Designing a nanobody against the thioesterase PaaI

The surface in question on hydroxyphenylacetyl-CoA thioesterase PaaI, from Ilumatobacter sp., is built from several short helical stretches, the loops beside them and a strand. It mixes aromatic side chains and small alanines with some polar and charged groups. The binder is a nanobody (VHH). All structures and binding effects described here are inferred by computation, and none is measured.

Target sequence: MHGRDPSAEAFGISVVDAGPGTATVEMRVAPWMCNGLGTCHGGVVFTLADSAMAFASNGGGEVAFAVAASVDLVAPASEGDVLRATATEQWSGGRTGLYDATVTRDDGSTVAVFRGRVRRTGATVLGTTVLEGDGS

Starting nanobody: QVKLEESGGGLVQAGGSLRLSCAASGRTFWILIVGWFRQTPGKERELVAAIIVISGNTHYADSVKGRFTISRDNAKSTVYLQMNSLKPEDTAVYYCAALGPLSSAAYWGPGTQVTVSS

The two are predicted to dock like this:
């Protein structure tokens, strides 16, 4: 077990669903993520949305990294809330991908809205360069 | 990518102090949260302290509250754990971990041993 799972799961982030250009992740707001009033820090909410973009943008096997992102925190999240972030590719061209994500609580209410931009590297998640496809 | 490296571990007598360092290199701008974890043989890693890098806000496990202080030096891309009033129960391998860019995986350091003798 030790050293086999370096994933975001150590911070409590689980993948619910993932496919090309889309991903949903979820996380329970843990006590350590909160201020003294039990409110989840905005940086944690931002991280959850960024993770959704990570799975959405890397789901095709090509390594990508974030180059810009913004988040609007529109409602607080509390200790014990289960947050979901769904990221969806809004545009792809060349090595650039644009993603939107929404973070919601169990009751469906919105906690945050996120926009990110990734740059694809040309390398695969298995460490090989992604070559020009055959057009299929 | 981000590389993390812990230092500052060692052997200390109960009641003593140590300061651990977690130095980050690479694409560190996007790191939002840093946590110190510890692991004893046969147990899972447990969170000891965390800092929200941008705000400076901190959280501590109850077992270390009042004795340990997490802090940061953004100019050096380094997070510290000041451990005071150490007890034998604090003996563990201490790891730093970070959530950074495209956090499909947390970044972990290799760990540093802290041994507190009675």
């Amino acid at each position: 077990m030790h050293g086999r799972d370096p994933s975001a799961e150590a911070f409590g982030i689980s993948v619910v669903d993932a496919g090309p250009g889309t991903a949903t992740v979820e996380m329970r707001v843990a006590p350590w993520m909160c201020n003294g009033l039990g409110t989840c820090h905005g940086g944690v909410v931002f991280t959850l949305a960024d993770s959704a973009m990570a799975f959405a943008s890397n789901g095709g096997g090509e390594v990508a990294f974030a180059v810009a992102a913004s988040v609007d925190l529109v409602a607080p999240a509390s200790e014990g809330d289960v947050l979901r972030a769904t990221a969806t590719e809004q545009w792809s061209g060349g090595r650039t991908g644009l993603y939107d994500a929404t973070v919601t609580r169990d009751d469906g209410s919105t906690v945050a809205v996120f926009r990110g931009r990734v740059r694809r590297t040309g390398a695969t998640v298995l460490g090989t360069t992604v070559l020009e496809g055959d057009g299929s | 990518q981000v590389k993390l490296e812990e230092s500052g571990g060692g052997l200390v007598q109960a009641g003593g102090s140590l300061r651990l360092s977690c130095a980050a290199s690479g694409r560190t701008f996007w790191i939002l949260i840093v946590g110190w974890f510890r692991q004893t043989p046969g147990k899972e890693r447990e969170l000891v302290a965390a800092i929200i890098v941008i705000s400076g806000n901190t959280h501590y496990a109850d077992s270390v509250k009042g004795r340990f202080t997490i802090s940061r030096d953004n100019a050096k891309s380094t997070v510290y754990l000041q451990m005071n009033s150490l007890k034998p129960e604090d003996t563990a391998v201490y790891y730093c971990a970070a959530l950074g860019p495209l956090s499909s995986a947390a970044y972990w350091g290799p760990g540093t041993q802290v041994t507190v003798s009675s």

Residues are numbered sequentially along each chain, without an antibody numbering scheme. Each mutant is made from, and compared with, the best design so far, called the reference. The first reference is the starting nanobody, which cannot be placed on the target with confidence.

1. What does A97->F do in the binder's CDR3? With the starting pose uncertain, A97 has no assignable partner. Result: a predicted loss. The mutant has no reliable pose either, so contacts cannot explain the outcome, though an aromatic ring may need more room than this position offers.

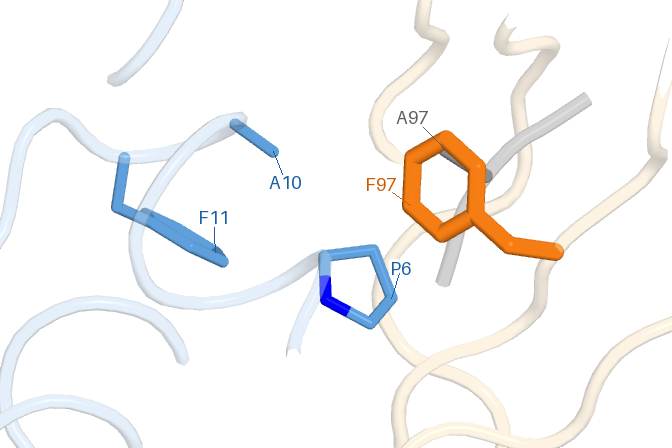
The A97->F site near target P6, A10 and F11, with the old side chain gray, the new one orange and target residues blue. Here and below, any dashes link polar atoms that lie close in one sampled model; some don't hold up in repeat predictions, and the text doesn't count them.

2. How does an amide compare with a hydrocarbon side chain in L99->Q? The contacts of this CDR3 leucine are likewise unknown. Result: predicted affinity falls, and the placement stays unresolved. One possibility is that the position needs a nonpolar group, since glutamine is costly to bury without hydrogen-bond partners.

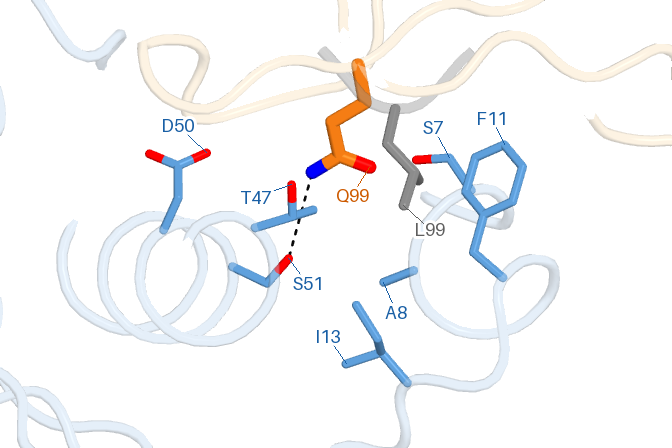
L99->Q, shown with target residues including A8, F11, T47 and D50.

3. What follows from removing a positive charge with R27->S? The arginine sits in the binder's CDR1 and has no established contact. Result: predicted affinity is about the same. No dependable binding mode emerges, so this says little about the arginine's role, and the reference stays.

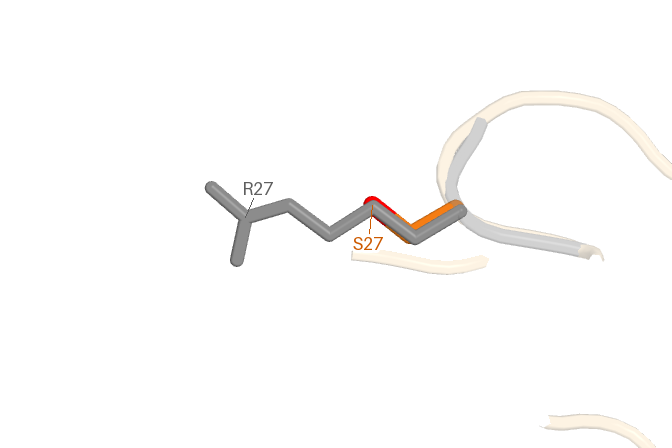
R27->S, with no target residue close enough to be drawn.

4. And what follows from adding one with S104->R? This serine is in CDR3, again with no known partner. Result: the predicted effect is neutral. The pose is still uncertain, leaving no contacts to interpret, and the change is not kept.

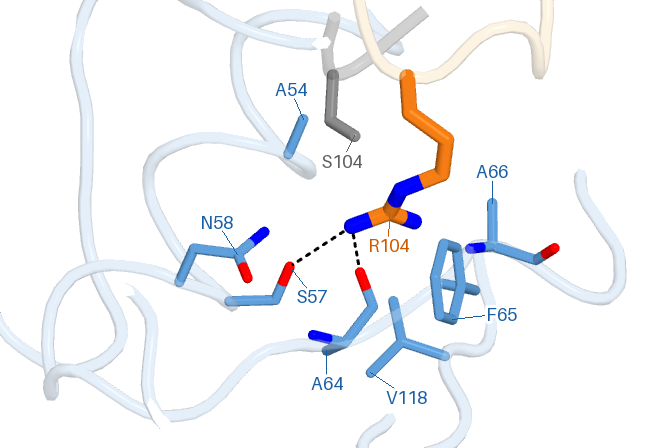
S104->R, shown with target residues including A54, A64, F65 and A66.

5. Does the position of a side-chain branch matter in I52->L? This CDR2 isoleucine has no assignable contacts, and leucine is its isomer. Result: the mutant is predicted to bind more tightly and becomes the reference. A credible pose now appears, with L52 resting against target W32, M33 and H41. Moving the branch one carbon away from the backbone may let a nonpolar side chain fit better against these large groups, although there is no trustworthy earlier pose for comparison.

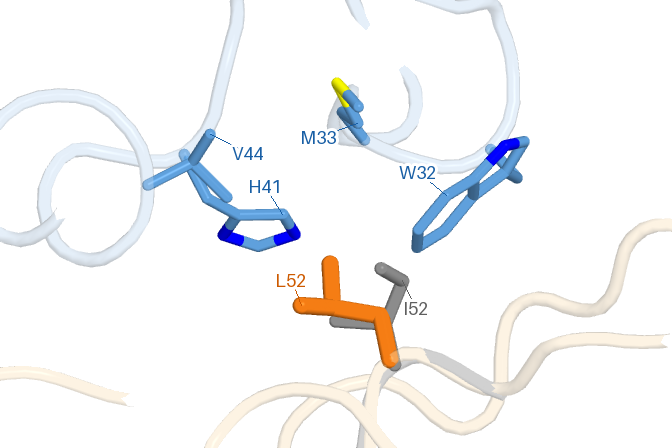
I52->L beside target W32, M33, H41 and V44.

6. What happens with L102->N in CDR3? The leucine lies against target A66, and its backbone hydrogen-bonds to target D50. Result: predicted affinity is lower. The binder shifts, and N102 instead bonds to the backbone of target A64 and contacts F65. In CDR1, R27 bonds to the target's A66 backbone and W30 meets A66 and A68. However, binder L32 leaves target V44, and binder P101 leaves target F46. The new interactions apparently do not repay the loss of the original nonpolar fit and the D50 bond.

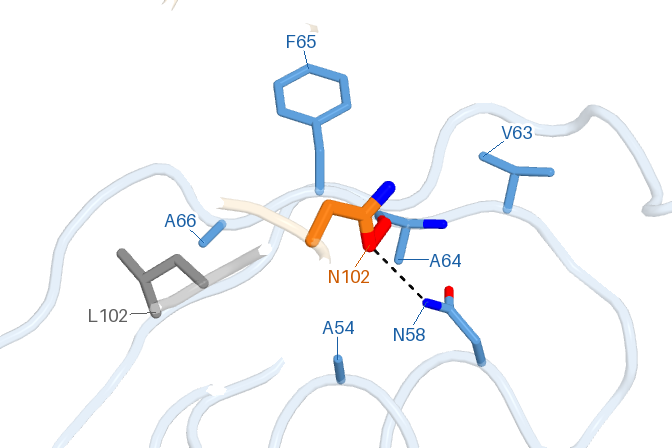
L102->N, shown with target residues including A64, F65 and A66.

7. What about a positive charge at the same place, L102->K? The reference leucine still touches target A66, with its backbone bonded to the acidic D50. Result: a large predicted loss, and the model can no longer place the binder reliably. A nearby aspartate does not guarantee a salt bridge. Plausibly the side chain faces the alanine surface, which offers nothing to a charged amine.

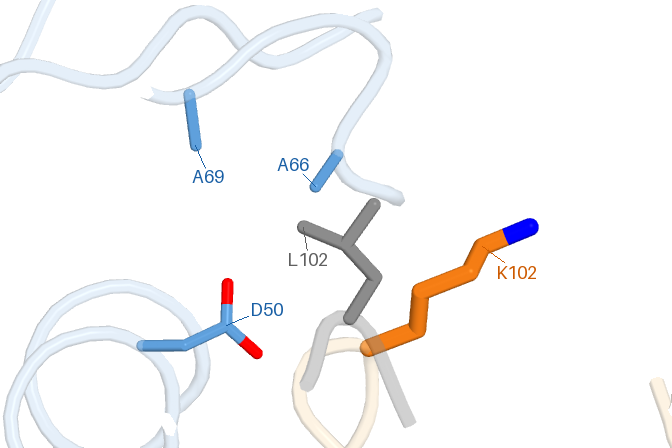
L102->K near target D50, A66 and A69.

8. What does G35->Y do at the end of the binder's CDR1? The glycine only grazes target F11, and tyrosine brings an aromatic ring to that neighborhood. Result: predicted affinity falls sharply. No convincing pose remains. A likely reading is that the absence of a side chain here leaves space needed by F11 or by neighboring binder residues.

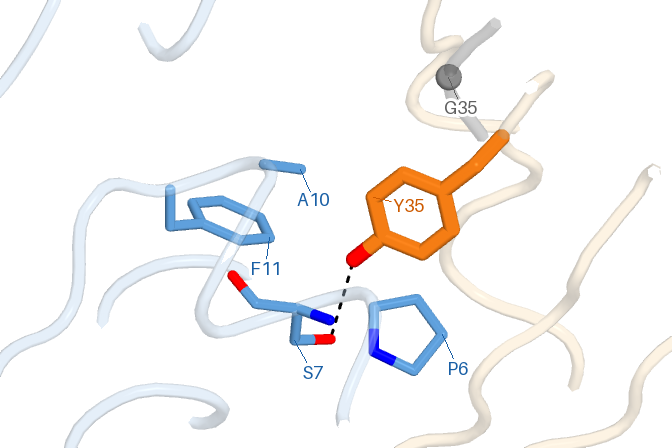
G35->Y near target P6, S7, A10 and F11.

9. How does a rigid ring fare in L102->P? It replaces the CDR3 leucine that contacts target A66 and bonds through its backbone to D50. Result: the predicted effect is negative. P102 makes only marginal contact with either residue, although binder S104 picks up target A54. Proline is nonpolar, but it has no backbone NH to donate and less reach than leucine, which probably accounts for the outcome.

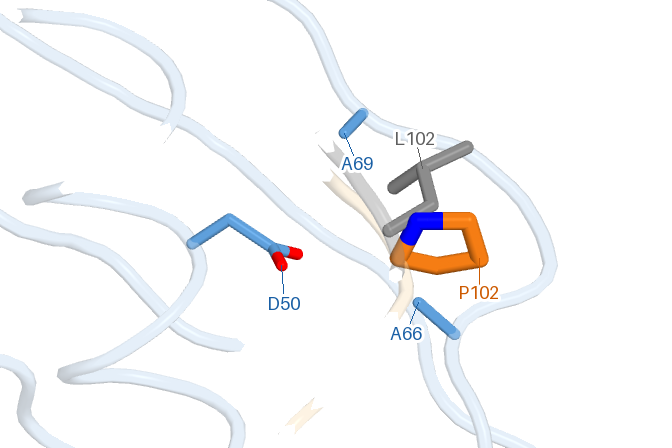
L102->P near target D50, A66 and A69.

10. What is the effect of removing a methyl group with A105->G? This CDR3 alanine has no persistent contact with the target. Result: a large predicted gain, and the mutant becomes the reference. G105 itself only brushes target D5, P6, D50 and A54. Around it, binder L99 gains contact with target A8, and framework R45 with target M1. The backbone bond to D50 passes from binder L102 to S103. Glycine permits close approaches and backbone angles that alanine does not, so the benefit probably comes from how the whole loop settles.

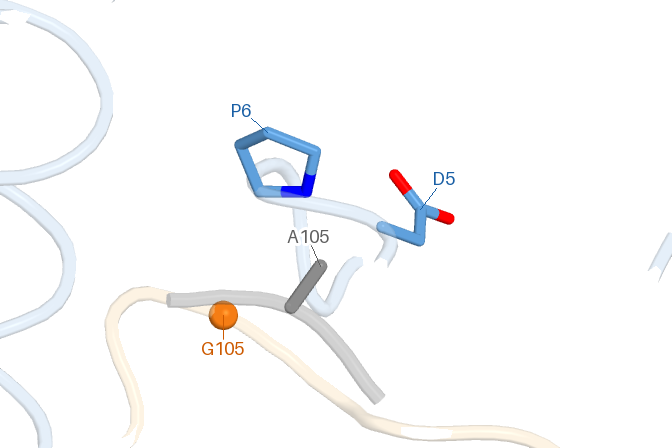
A105->G beside target D5 and P6.

11. What does the same swap do next door, in A106->G? This alanine lies against target A8 and F11 and shares a backbone-to-backbone hydrogen bond with D5. Result: predicted affinity rises, and this mutant is the new reference. G106 gives up those contacts and only skims target P6 and S7. Binder R45 trades target M1 for a salt bridge with D5, the backbone of binder A98 bonds to target S7, and L102 recovers its bond to D50. Binder Y107 loses target R4, and binder W108 loses a backbone bond with target G3. The added freedom seems to let the target's N-terminal segment seat differently, with polar pairings that outweigh those losses.

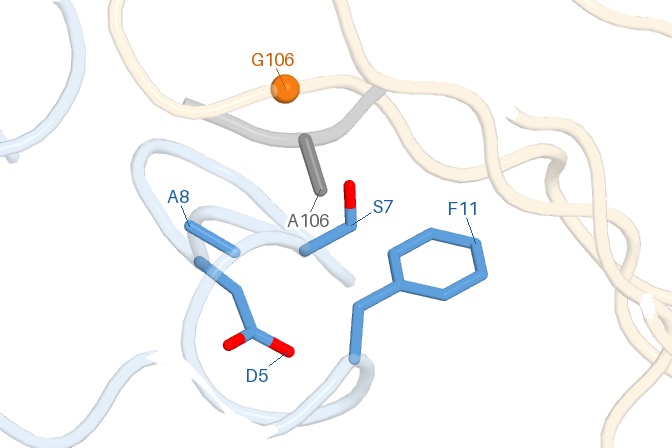
A106->G beside target D5, S7, A8 and F11.

12. What does a small side chain do in G35->S? In the reference, this CDR1 glycine still makes only slight contact with target F11. Result: the mutant is predicted to bind much more weakly. S35 does press against F11, and binder W108 gains a hydrogen bond to target S7. But binder F37 loses F11, A98 loses its bond to S7, and W108 loses its packing against target D5. Together with the tyrosine mutant, this suggests that even a small addition here disturbs the seating of F11.

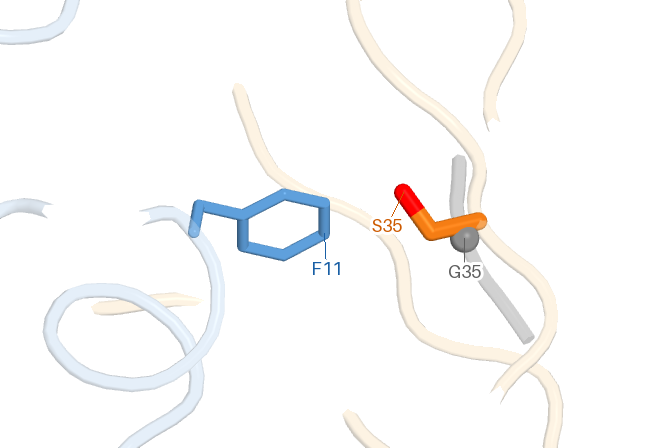
G35->S beside target F11.

13. How does a long, charged side chain behave in A97->R? The CDR3 alanine can now be seen lying against target F11. Result: predicted affinity is far lower. R97 keeps contact with F11 and hydrogen-bonds to target S7, but the binder's A98 and G105 backbones lose their bonds to S7, and the salt bridge from binder R45 to target D5 breaks. Since phenylalanine also gives a predicted loss here, bulk is the likely common problem.

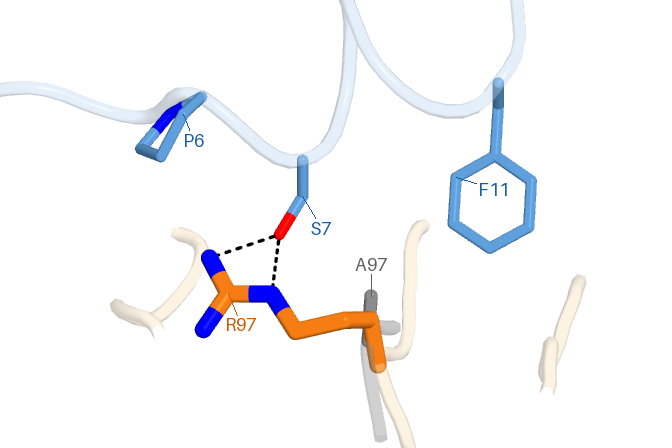
A97->R beside target P6, S7 and F11.

14. What comes of an acidic group in CDR1, I33->E? The binder's isoleucine contacts both F11 and W32 of the target. Result: the predicted effect is strongly negative, and the pose becomes uncertain. Glutamate would probably have to shed water between these aromatic rings with no positive partner, while giving up the nonpolar packing that isoleucine supplies.

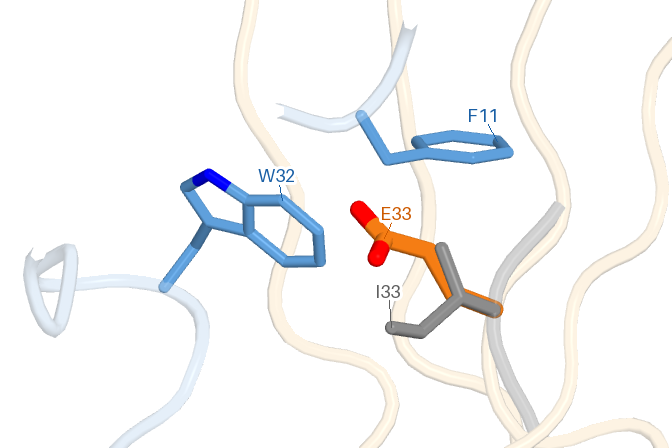
I33->E near target F11 and W32.

15. What does adding a methyl group do in G100->A? This CDR3 glycine lightly touches target T47 and D50. Result: a predicted loss. A100 touches the same residues just as lightly, and the differences lie further along the loop. The binder's G105 backbone gains a bond to target S7, but L102 loses target A69, S103 loses its bond to D50, and S104 loses target F65. Glycine may allow a turn that holds these residues against the target.

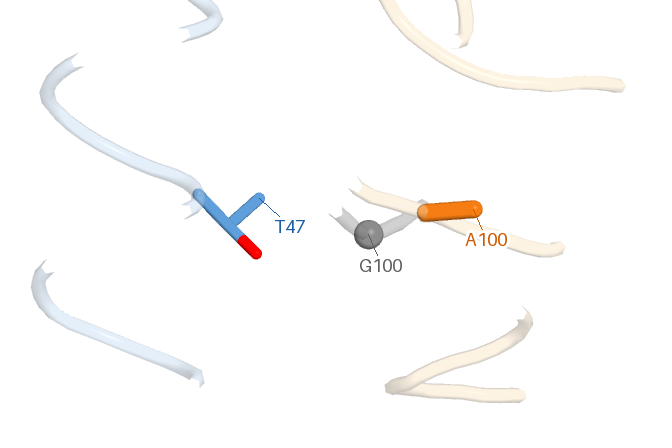
G100->A beside target T47.

16. How does leucine's isomer compare in L102->I? In the current reference, the leucine covers target A66, A68 and A69 and bonds through its backbone to D50. Result: predicted affinity is essentially unchanged, and leucine stays. I102 reproduces all of these contacts. Set beside asparagine, lysine and proline, tried on an earlier reference, this suggests that the position needs a sizeable nonpolar side chain and a free backbone NH, with the branch point mattering little.

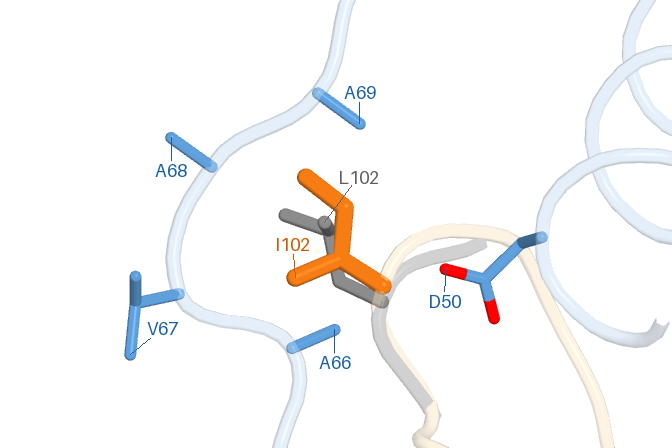
L102->I beside target D50, A66, V67, A68 and A69.

17. What does an aromatic ring bring in S103->F? This CDR3 serine engages target D50 through its backbone. Result: the mutant is predicted to bind more weakly. F103 keeps that bond but finds no new packing partner, and binder S104 loses contact with target F65. The ring may nudge the loop away from the strand while offering nothing in return.

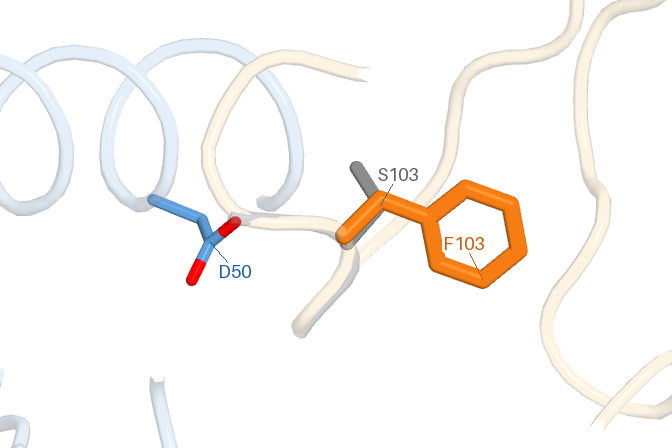
S103->F beside target D50.

The best design overall is mutant 11, which carries I52->L + A105->G + A106->G. It has a confidently modelled interface and a large predicted gain over the starting nanobody.

Final nanobody: QVKLEESGGGLVQAGGSLRLSCAASGRTFWILIVGWFRQTPGKERELVAAILVISGNTHYADSVKGRFTISRDNAKSTVYLQMNSLKPEDTAVYYCAALGPLSSGGYWGPGTQVTVSS

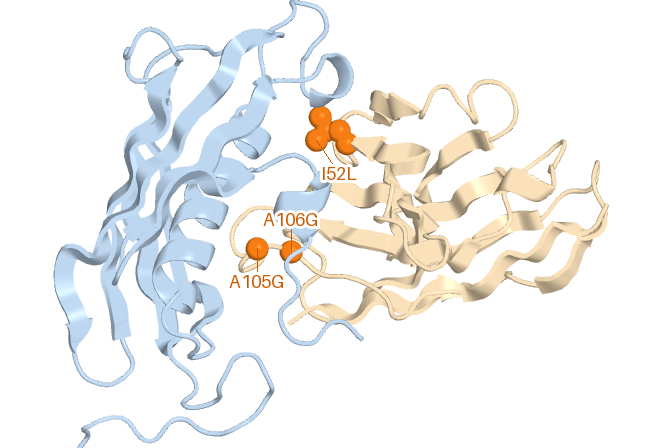
The whole final complex, with the target pale blue, the binder pale orange and the side chains that differ from the start as orange spheres.

What, then, does this target want from a binder? The predictions favor close nonpolar packing around its F11 and W32. Binder I33 touches both, while F37, A97 and L99 also surround F11. Binder A50, L52, N57 and H59 gather around W32, with leucine preferred to isoleucine at 52 and N57 bonding to the target backbone at W32 and C34. Nearby, binder L32 covers target G43 and V44, and binder P101 covers F46. The target's A66, A68 and A69 suit leucine or isoleucine at binder position 102.

Much of the polar recognition uses the binder's backbone. L102 and S103 bond to target D50, A98 and Y107 to target S7, and G105 to the backbone of S7 and A8. Among the binder's side chains, R45 pairs with target D5, W108 bonds to the D5 backbone, and S104 bonds to the A66 backbone while touching F65. The predictions favor glycine at binder positions 100, 105 and 106, probably because it lets CDR3 take the shape these bonds require.

The changes to avoid, by the same predictions, are a side chain at binder position 35, bulk at 97 or 103, charge at 33 or 102, an amide at 99 or 102, and proline at 102. A new contact at the changed residue is worth little if it costs the neighbors theirs.